Biochemist: The target is a YlmC/YmxH family sporulation protein from Clostridia, with this sequence: MAQLSTYNELRQKEVINVIDGRRMGNIVDLELDVGDGTVLSLIVPGSTKMLQFLRPEKDIIIPWGNIVKIGDDVILVKFDAFCVPRGRD

The binder is a nanobody, numbered sequentially along its chain, and starts as: QVQLQESGGGLVQAGGSLRLSCAASGSTSSISNMGWYRQAPGKQRELVAVIFGSDRLYADSVKGRFTISRDNAKNTVYLQMDSLRPEDTAVYYCNATTYDDEYESYWGQGTQVTVSS

The two are predicted to dock like this:
């Protein structure tokens, strides 16, 4: 049975990195394969610390396979900051 | 700043129970999420449970055996550990994040849990 969500519901959830327990903020976009509608990645702000200062950072792409759990209020992800490619654009 | 102090660890036989507590002090009004992590010797630290808003989320290895709860009046998070197994042996760390410094997380010093067979 499919577990359904809308994009707006996902955006309301806080992303938390289970590697270090830190908040990464809320998703700002998704990466899709338009050929088949598959969601490939969550896109989050480049650094959760940077949100307080309104400083631009490149977005972080978190592959769908790195999601550990999706709750009502939180999305748990594995994100290794030393292995992250540069963000989009 | 937030300081976290774990308590309640100890030695217990397999099948037994323990209840861990994590008391928060300092700037506690801004705490957003709290959680429990554990690290066995020679292994990487791993998530055990997270409490945030209405969510109580668990690692698959402990789901159904462990329960996370929170007493907001005391700024304390609990981990009730039932049906303990030797592989649950680890140092258990409490973790918290705050809304005021969303890039910082805070860790306790850890409490040892040892489960003998």
């Amino acid at each position: 049975m499919a577990q359904l969500s809308t994009y707006n519901e996902l955006r309301q959830k806080e992303v938390i990195n289970v590697i270090d327990g830190r908040r990464m903020g809320n998703i700002v976009d998704l990466e899709l394969d338009v050929g088949d509608g598959t969601v490939l990645s969550l896109i989050v702000p480049g650094s959760t610390k940077m949100l307080q200062f309104l400083r631009p950072e490149k977005d972080i792409i978190i592959p769908w396979g790195n999601i550990v759990k999706i709750g009502d209020d939180v999305i748990l992800v594995k994100f290794d900051a030393f292995c992250v490619p540069r963000g989009r654009d | 700043q937030v300081q976290l102090q774990e308590s309640g660890g100890g030695l217990v036989q397999a099948g037994g129970s323990l209840r861990l507590s994590c008391a928060a002090s300092g700037s506690t009004s801004s705490i957003s999420n709290m959680g429990w992590y554990r690290q066995a010797p020679g292994k990487q630290r791993e998530l055990v449970a997270v409490i945030f808003g209405s969510d109580r989320l668990y690692a698959d290895s402990v789901k159904g055996r462990f329960t996370i709860s929170r007493d907001n009046a005391k700024n304390t998070v609990y981990l009730q550990m039932d049906s303990l197994r030797p592989e649950d042996t680890a140092v258990y760390y409490c973790n918290a994040t705050t809304y005021d410094d969303e890039y910082e997380s805070y860790w306790g010093q850890g409490t040892q849990v040892t489960v003998s067979s």

Where does it sit?

Structural biologist: Across target strands carrying Glu14, Ile16, Lys69, Val74 and Leu76, and loops including Val18 to Arg23 and Gly71 to Asp73. All structures and binding effects here are computed, not measured.

Biochemist: What comes of giving the binder histidine in place of Asp55 and phenylalanine in place of both Asp100 and Tyr103?

Structural biologist: A large predicted loss. Asp55 originally hydrogen-bonds to the target backbone from Asp72 to Val74, while Tyr103 rests against target Ser47 and Thr48. Histidine may not fit that turn, but the variant has no reliable pose to inspect.

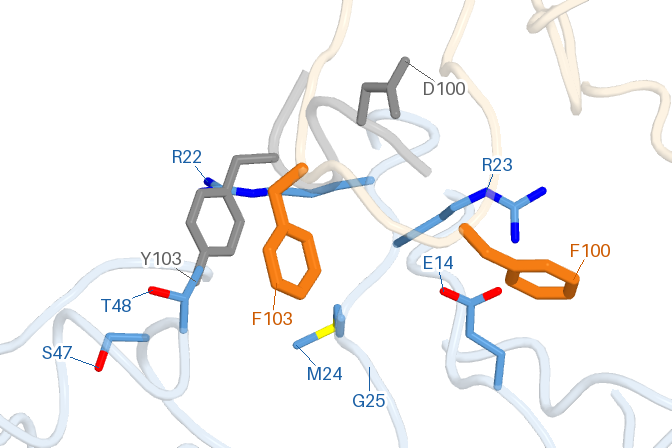
Phenylalanine in place of Tyr103 and Asp100 near target Arg23 and Ser47, with old side chains gray, new ones orange and target residues blue. Throughout, dashed lines are the polar contacts of just the one model drawn; the discussion ignores those that don't recur across predictions.

Biochemist: And asparagine in place of Asp55, glycine in place of Tyr58, arginine in place of Tyr99 and aspartate in place of Tyr103?

Structural biologist: Predicted affinity decreases sharply, and the binder's placement becomes uncertain. Tyr58 and Tyr99 only graze the target beforehand, so the better-connected positions 55 and 103 are plausible causes.

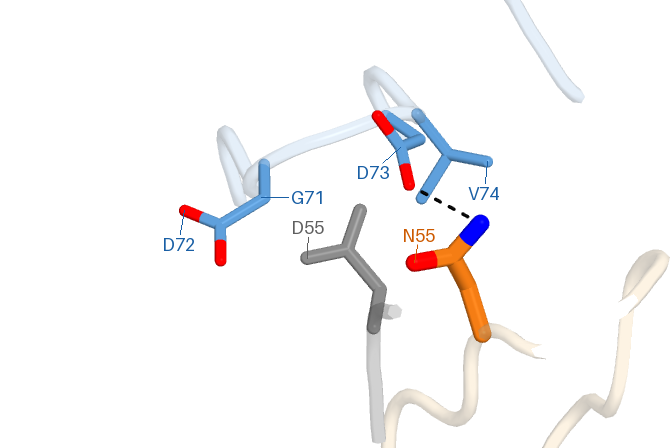
Asparagine in place of Asp55, beside target Gly71 to Val74.

Biochemist: What about methionine in place of Leu57, glutamate in place of Thr98 and tryptophan in place of Glu104?

Structural biologist: They are expected to hurt badly, and no clear pose emerges. Tryptophan cannot keep Glu104's salt bridge to target Arg22, and methionine may disturb Leu57's fit against target Val74 and Leu76.

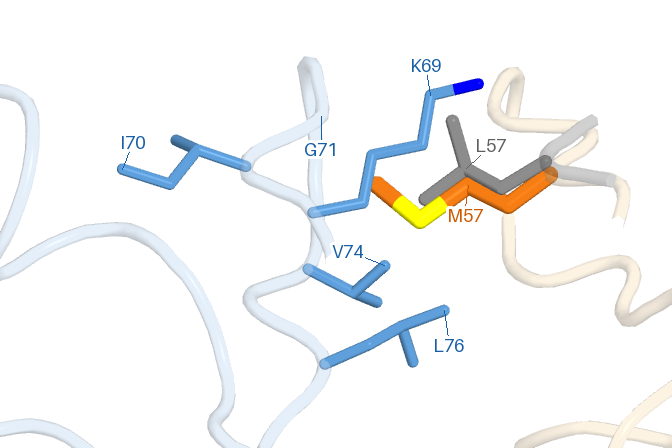
Methionine in place of Leu57, near target Lys69, Val74 and Leu76.

Biochemist: And isoleucine in place of Leu57, with glutamate in place of both Tyr99 and Asp100?

Structural biologist: The predicted effect is about neutral, so the starting design stays. Isoleucine keeps contact with target Lys69 and Leu76 but not Gly71 or Val74, and binder Asp60 loses its salt bridge to Lys69. A new hydrogen bond from Glu99's backbone to target Arg23 may compensate.

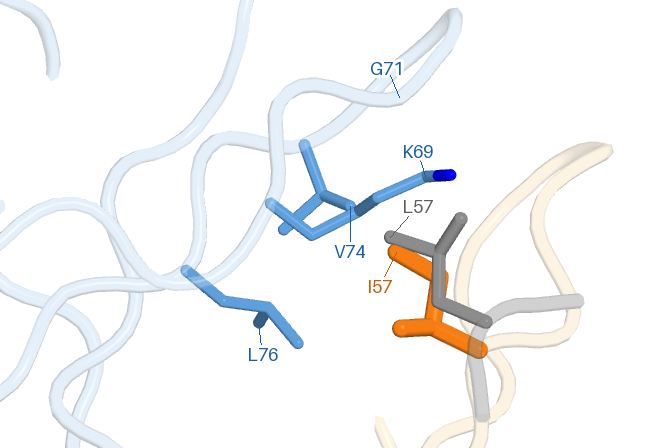
Isoleucine in place of Leu57, near target Lys69 and Leu76.

Biochemist: How about aspartate in place of Val50, methionine in place of Leu57, lysine in place of Asp100 and tryptophan in place of Tyr103?

Structural biologist: The predicted effect is strongly negative. Val50 and Leu57 normally cover target Leu76, where burying a charge would probably be costly, though the new contacts are unknown.

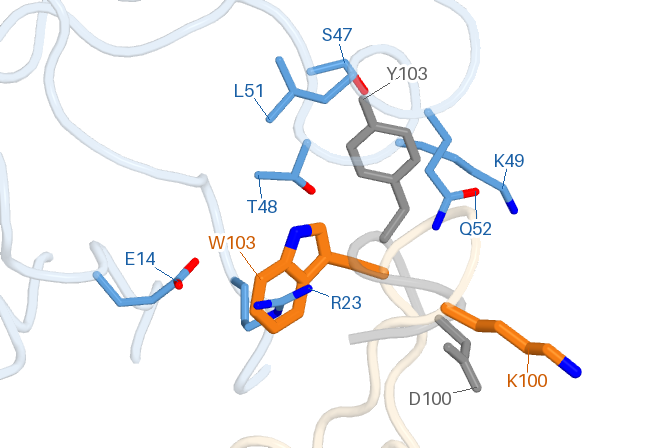
Tryptophan in place of Tyr103 and lysine in place of Asp100, overlaid on the earlier pose near target Arg23 and Thr48.

Biochemist: And histidine in place of Phe52, proline in place of Glu102 and aspartate in place of Glu104?

Structural biologist: A predicted loss. His52 hydrogen-bonds to target Glu14, and Asp104 keeps the salt bridge to target Arg22, although binder Ser105 slips off that arginine. These contacts don't clearly explain it.

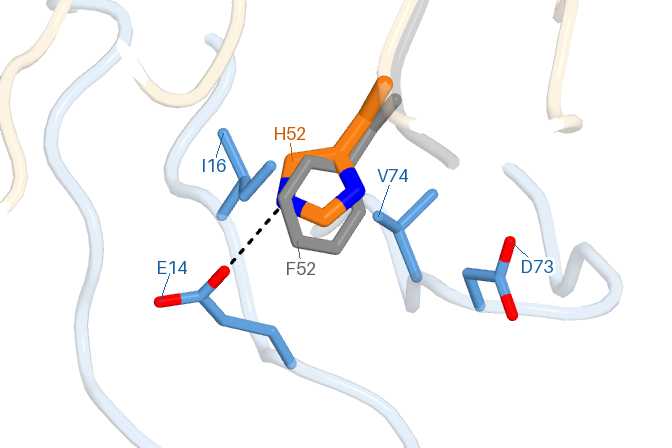
Histidine in place of Phe52, near target Glu14 and Val74.

Biochemist: What about arginine in place of Phe52, lysine in place of Gly53, threonine in place of Glu104 and alanine in place of Ser105?

Structural biologist: Predicted affinity increases, making this the best design so far. Where phenylalanine simply lies against target Glu14 and Asp73, Arg52 forms a salt bridge with the first and hydrogen-bonds to the second's backbone. Lys53 also meets Asp73. Positive charge plausibly suits this acidic patch, offsetting the lost bonds from positions 104 and 105 to target Arg22 and Asp20, but no replacement is isolated.

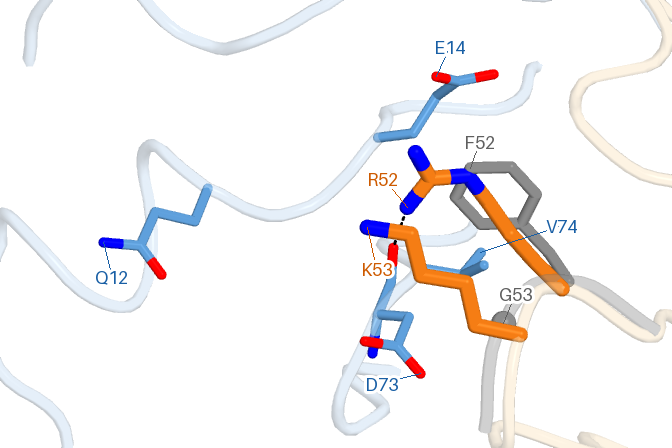
Arginine in place of Phe52 and lysine in place of Gly53, near target Glu14 and Asp73.

Biochemist: From there, arginine in place of both Lys53 and Asn95, threonine in place of Ser54 and tryptophan in place of Tyr99?

Structural biologist: A large predicted loss, without a dependable pose. Beforehand, Asn95 hydrogen-bonds to target Gly21's backbone and Ser54 to target Asp73. Larger side chains might crowd either spot.

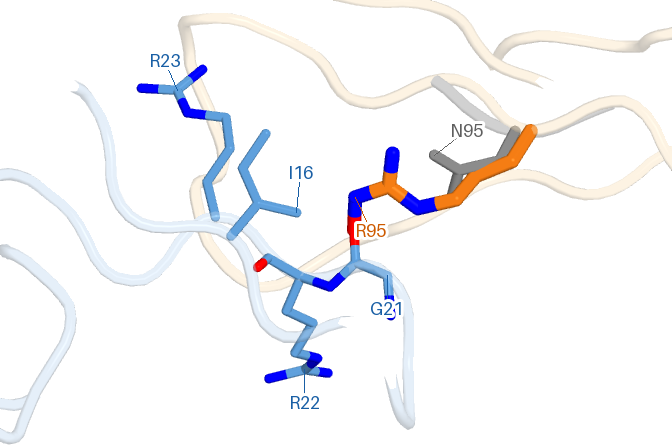
Arginine in place of Asn95, near target Ile16 and Gly21.

Biochemist: And aspartate in place of Tyr58, with valine in place of both Thr98 and Tyr99?

Structural biologist: Predicted affinity decreases steeply. All three original residues merely brush the target, and the variant cannot be placed reliably, so contacts offer no explanation.

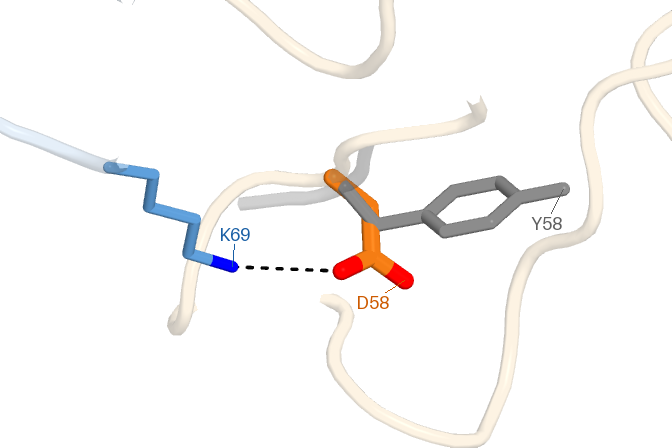
Aspartate in place of Tyr58, near target Lys69.

Biochemist: What of serine in place of Thr97, valine in place of Thr98 and glycine in place of Tyr103?

Structural biologist: A predicted gain, and this becomes the best design so far. Gly103 gives up tyrosine's packing around target Met24 and Ser47 but keeps the backbone pairing with target Arg23. Ser97 retains threonine's contacts, while binder Tyr99 settles against Arg23 and Glu102's backbone bonds to target Arg22. Smaller residues may let this loop, CDR3, seat better.

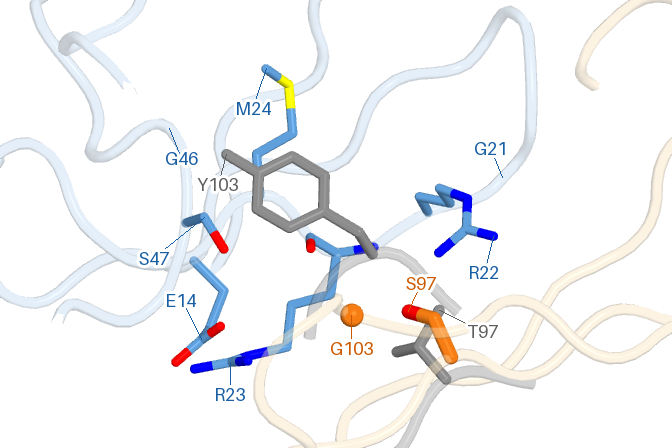
Glycine in place of Tyr103 and serine in place of Thr97, near target Arg22, Arg23 and Met24.

Biochemist: On that design, glycine in place of Ser32, serine in place of Ala59 and tyrosine in place of Ala105?

Structural biologist: These are expected to hurt greatly. Tyr105 touches target Asp20 rather than Gly21. Gly103's backbone pairing disappears, as does binder Arg45's hydrogen bond to target Ile19's backbone, suggesting that the ring shifts the binder.

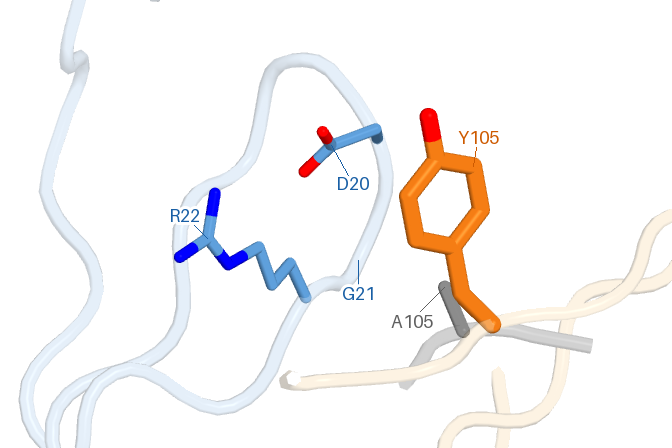
Tyrosine in place of Ala105, beside target Asp20 to Arg22.

Biochemist: And glycine in place of Ser54, tyrosine in place of Asp55, alanine in place of Tyr58 and asparagine in place of Asp100?

Structural biologist: The predicted effect is strongly negative, leaving no trustworthy pose. Both side chains at 54 and 55 normally hydrogen-bond to the target turn around Asp73, and glycine and a bulky ring probably cannot stand in for them.

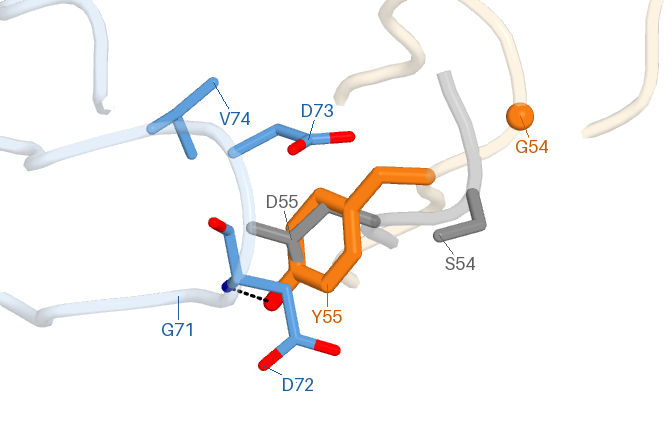
Tyrosine in place of Asp55 and glycine in place of Ser54, beside target Gly71 to Val74.

Biochemist: How about phenylalanine in place of Leu57, leucine in place of Asn95 and serine in place of Thr104?

Structural biologist: A large predicted loss. Phe57 reaches target Val68 but leaves Gly71 and Val74, while Leu95 meets target Gly21. Binder Tyr37 gains hydrogen bonds, apparently too little to offset losing Arg45's bond and Asp60's salt bridge.

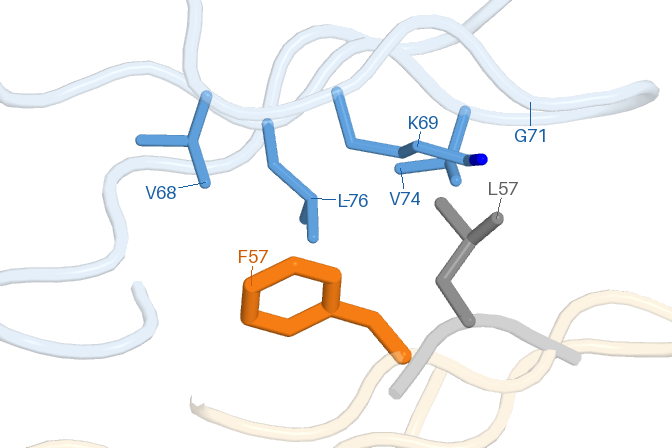
Phenylalanine in place of Leu57, near target Val68, Lys69 and Leu76.

Biochemist: And alanine in place of Leu57, tryptophan in place of both Tyr58 and Gly103, and leucine in place of Ala105?

Structural biologist: Predicted affinity decreases greatly, with the pose unresolved. Alanine presumably leaves target Val74 and Leu76 less covered, while added bulk may crowd target Gly21 to Arg23.

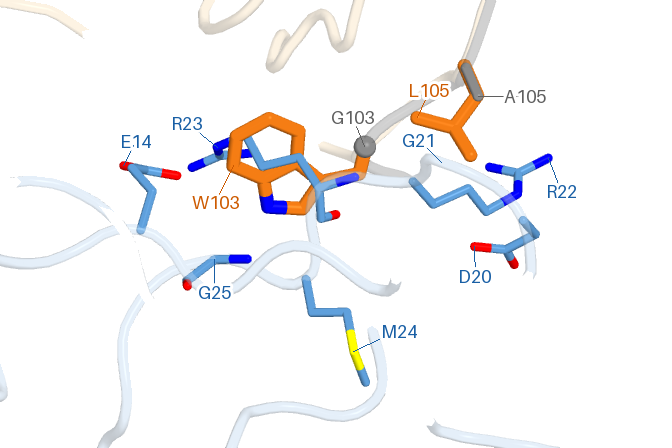
Tryptophan in place of Gly103 and leucine in place of Ala105, overlaid on the earlier pose near target Asp20 to Gly25.

Biochemist: What about aspartate in place of both Asn33 and Gly103, methionine in place of Val50 and lysine in place of Arg52?

Structural biologist: Together they are expected to hurt badly. Lys52 keeps the salt bridge to target Glu14 but loses arginine's hold on Asp73 and Val74. Asp103 trades backbone pairing with target Arg23 for a salt bridge, Met50 adds contact with target Ile16, and binder Arg45's bond goes. Matching charges alone seems insufficient.

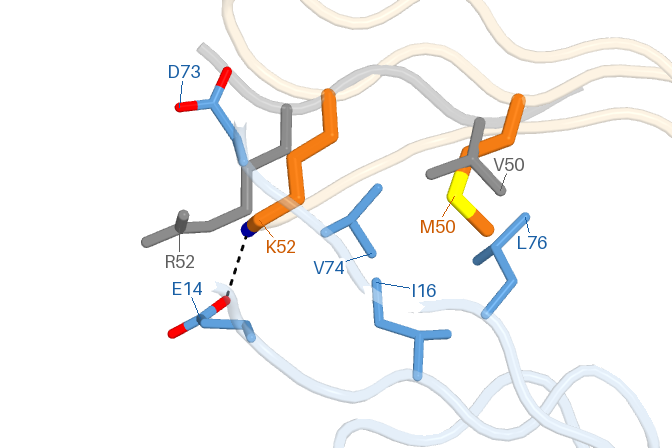
Lysine in place of Arg52 and methionine in place of Val50, near target Glu14, Ile16 and Leu76.

Biochemist: And asparagine in place of Asp55, leucine in place of Val98 and tryptophan in place of Gly103?

Structural biologist: The predicted loss is large. Asn55 keeps the side-chain hydrogen bonds and removes a like charge beside target Asp72 and Asp73, while Trp103 keeps the backbone pairing and adds packing around target Met24. However, position 55's backbone bond to Asp73 goes, and binder Arg45, Ser97 and Tyr99 lose contacts, which may matter more.

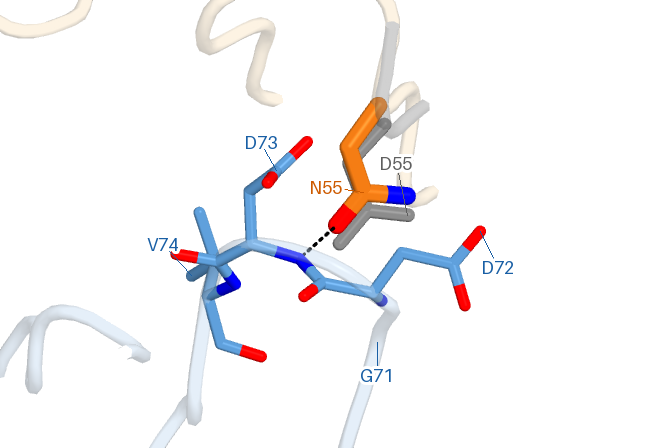
Asparagine in place of Asp55, near target Asp72 and Asp73.

Biochemist: What of alanine in place of Ser32, threonine in place of Val98 and tyrosine in place of Glu102?

Structural biologist: The predicted effect is negative. Thr98's backbone bonds to target Arg23, but Tyr102 exchanges a hydrogen bond to target Arg22 for contact with Ser47. Binder Arg45, Ser97 and Tyr99 again lose contacts, perhaps reflecting poorer seating.

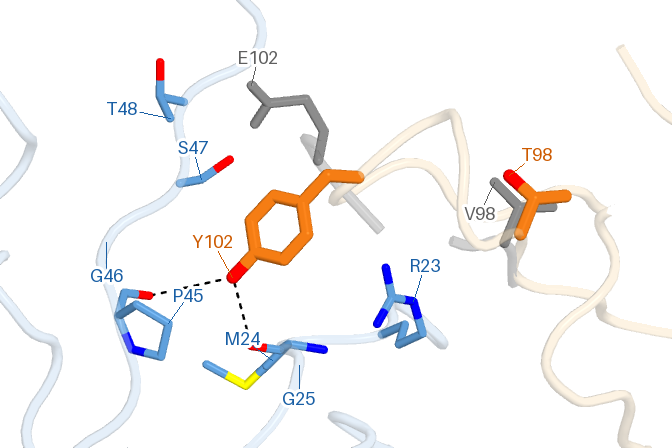
Tyrosine in place of Glu102 and threonine in place of Val98, near target Arg23 and Ser47.

Biochemist: Which design is best overall?

Structural biologist: The one carrying Arg52, Lys53, Ser97, Val98, Gly103, Thr104 and Ala105. It shows a large predicted gain over the start, with moderate confidence in its interface. Its sequence is: QVQLQESGGGLVQAGGSLRLSCAASGSTSSISNMGWYRQAPGKQRELVAVIRKSDRLYADSVKGRFTISRDNAKNTVYLQMDSLRPEDTAVYYCNASVYDDEGTAYWGQGTQVTVSS

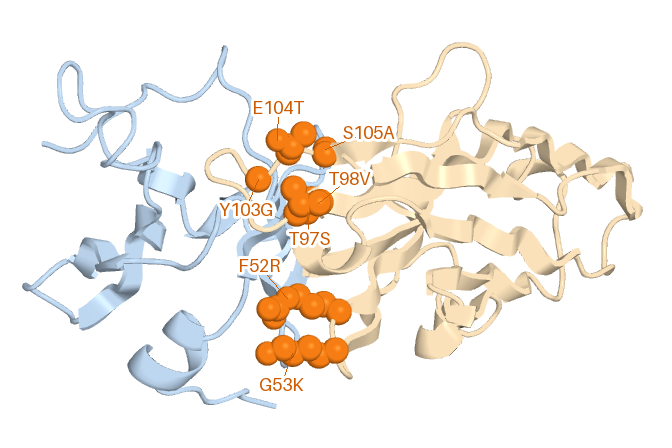
The final complex, target pale blue and binder pale orange, with side chains that differ from the start as orange spheres.

Biochemist: So what does this target want from a binder?

Structural biologist: The predictions favor binder Arg52 and Lys53 at the target's acidic Glu14 and Asp73, with short hydrogen-bonding side chains, Ser54 and Asp55, at the Asp73 turn. They favor moderate-sized hydrophobic residues over target Leu76: valine at binder position 50, and leucine or perhaps isoleucine at 57. Along target Gly21 to Arg23, they favor small residues at 97, 103 and 105, with backbone pairing intact. The binder's framework contributes too, with Tyr37 and Leu47 on target Val18, Arg45 bonded to target Ile19 and Asp60 paired with target Lys69.

Because the replacements come in groups, each preference is an inference. Still, the predictions argue against replacing Asp55, putting charge at 50, enlarging 95 or 105, or adding CDR3 packing at the expense of existing hydrogen bonds.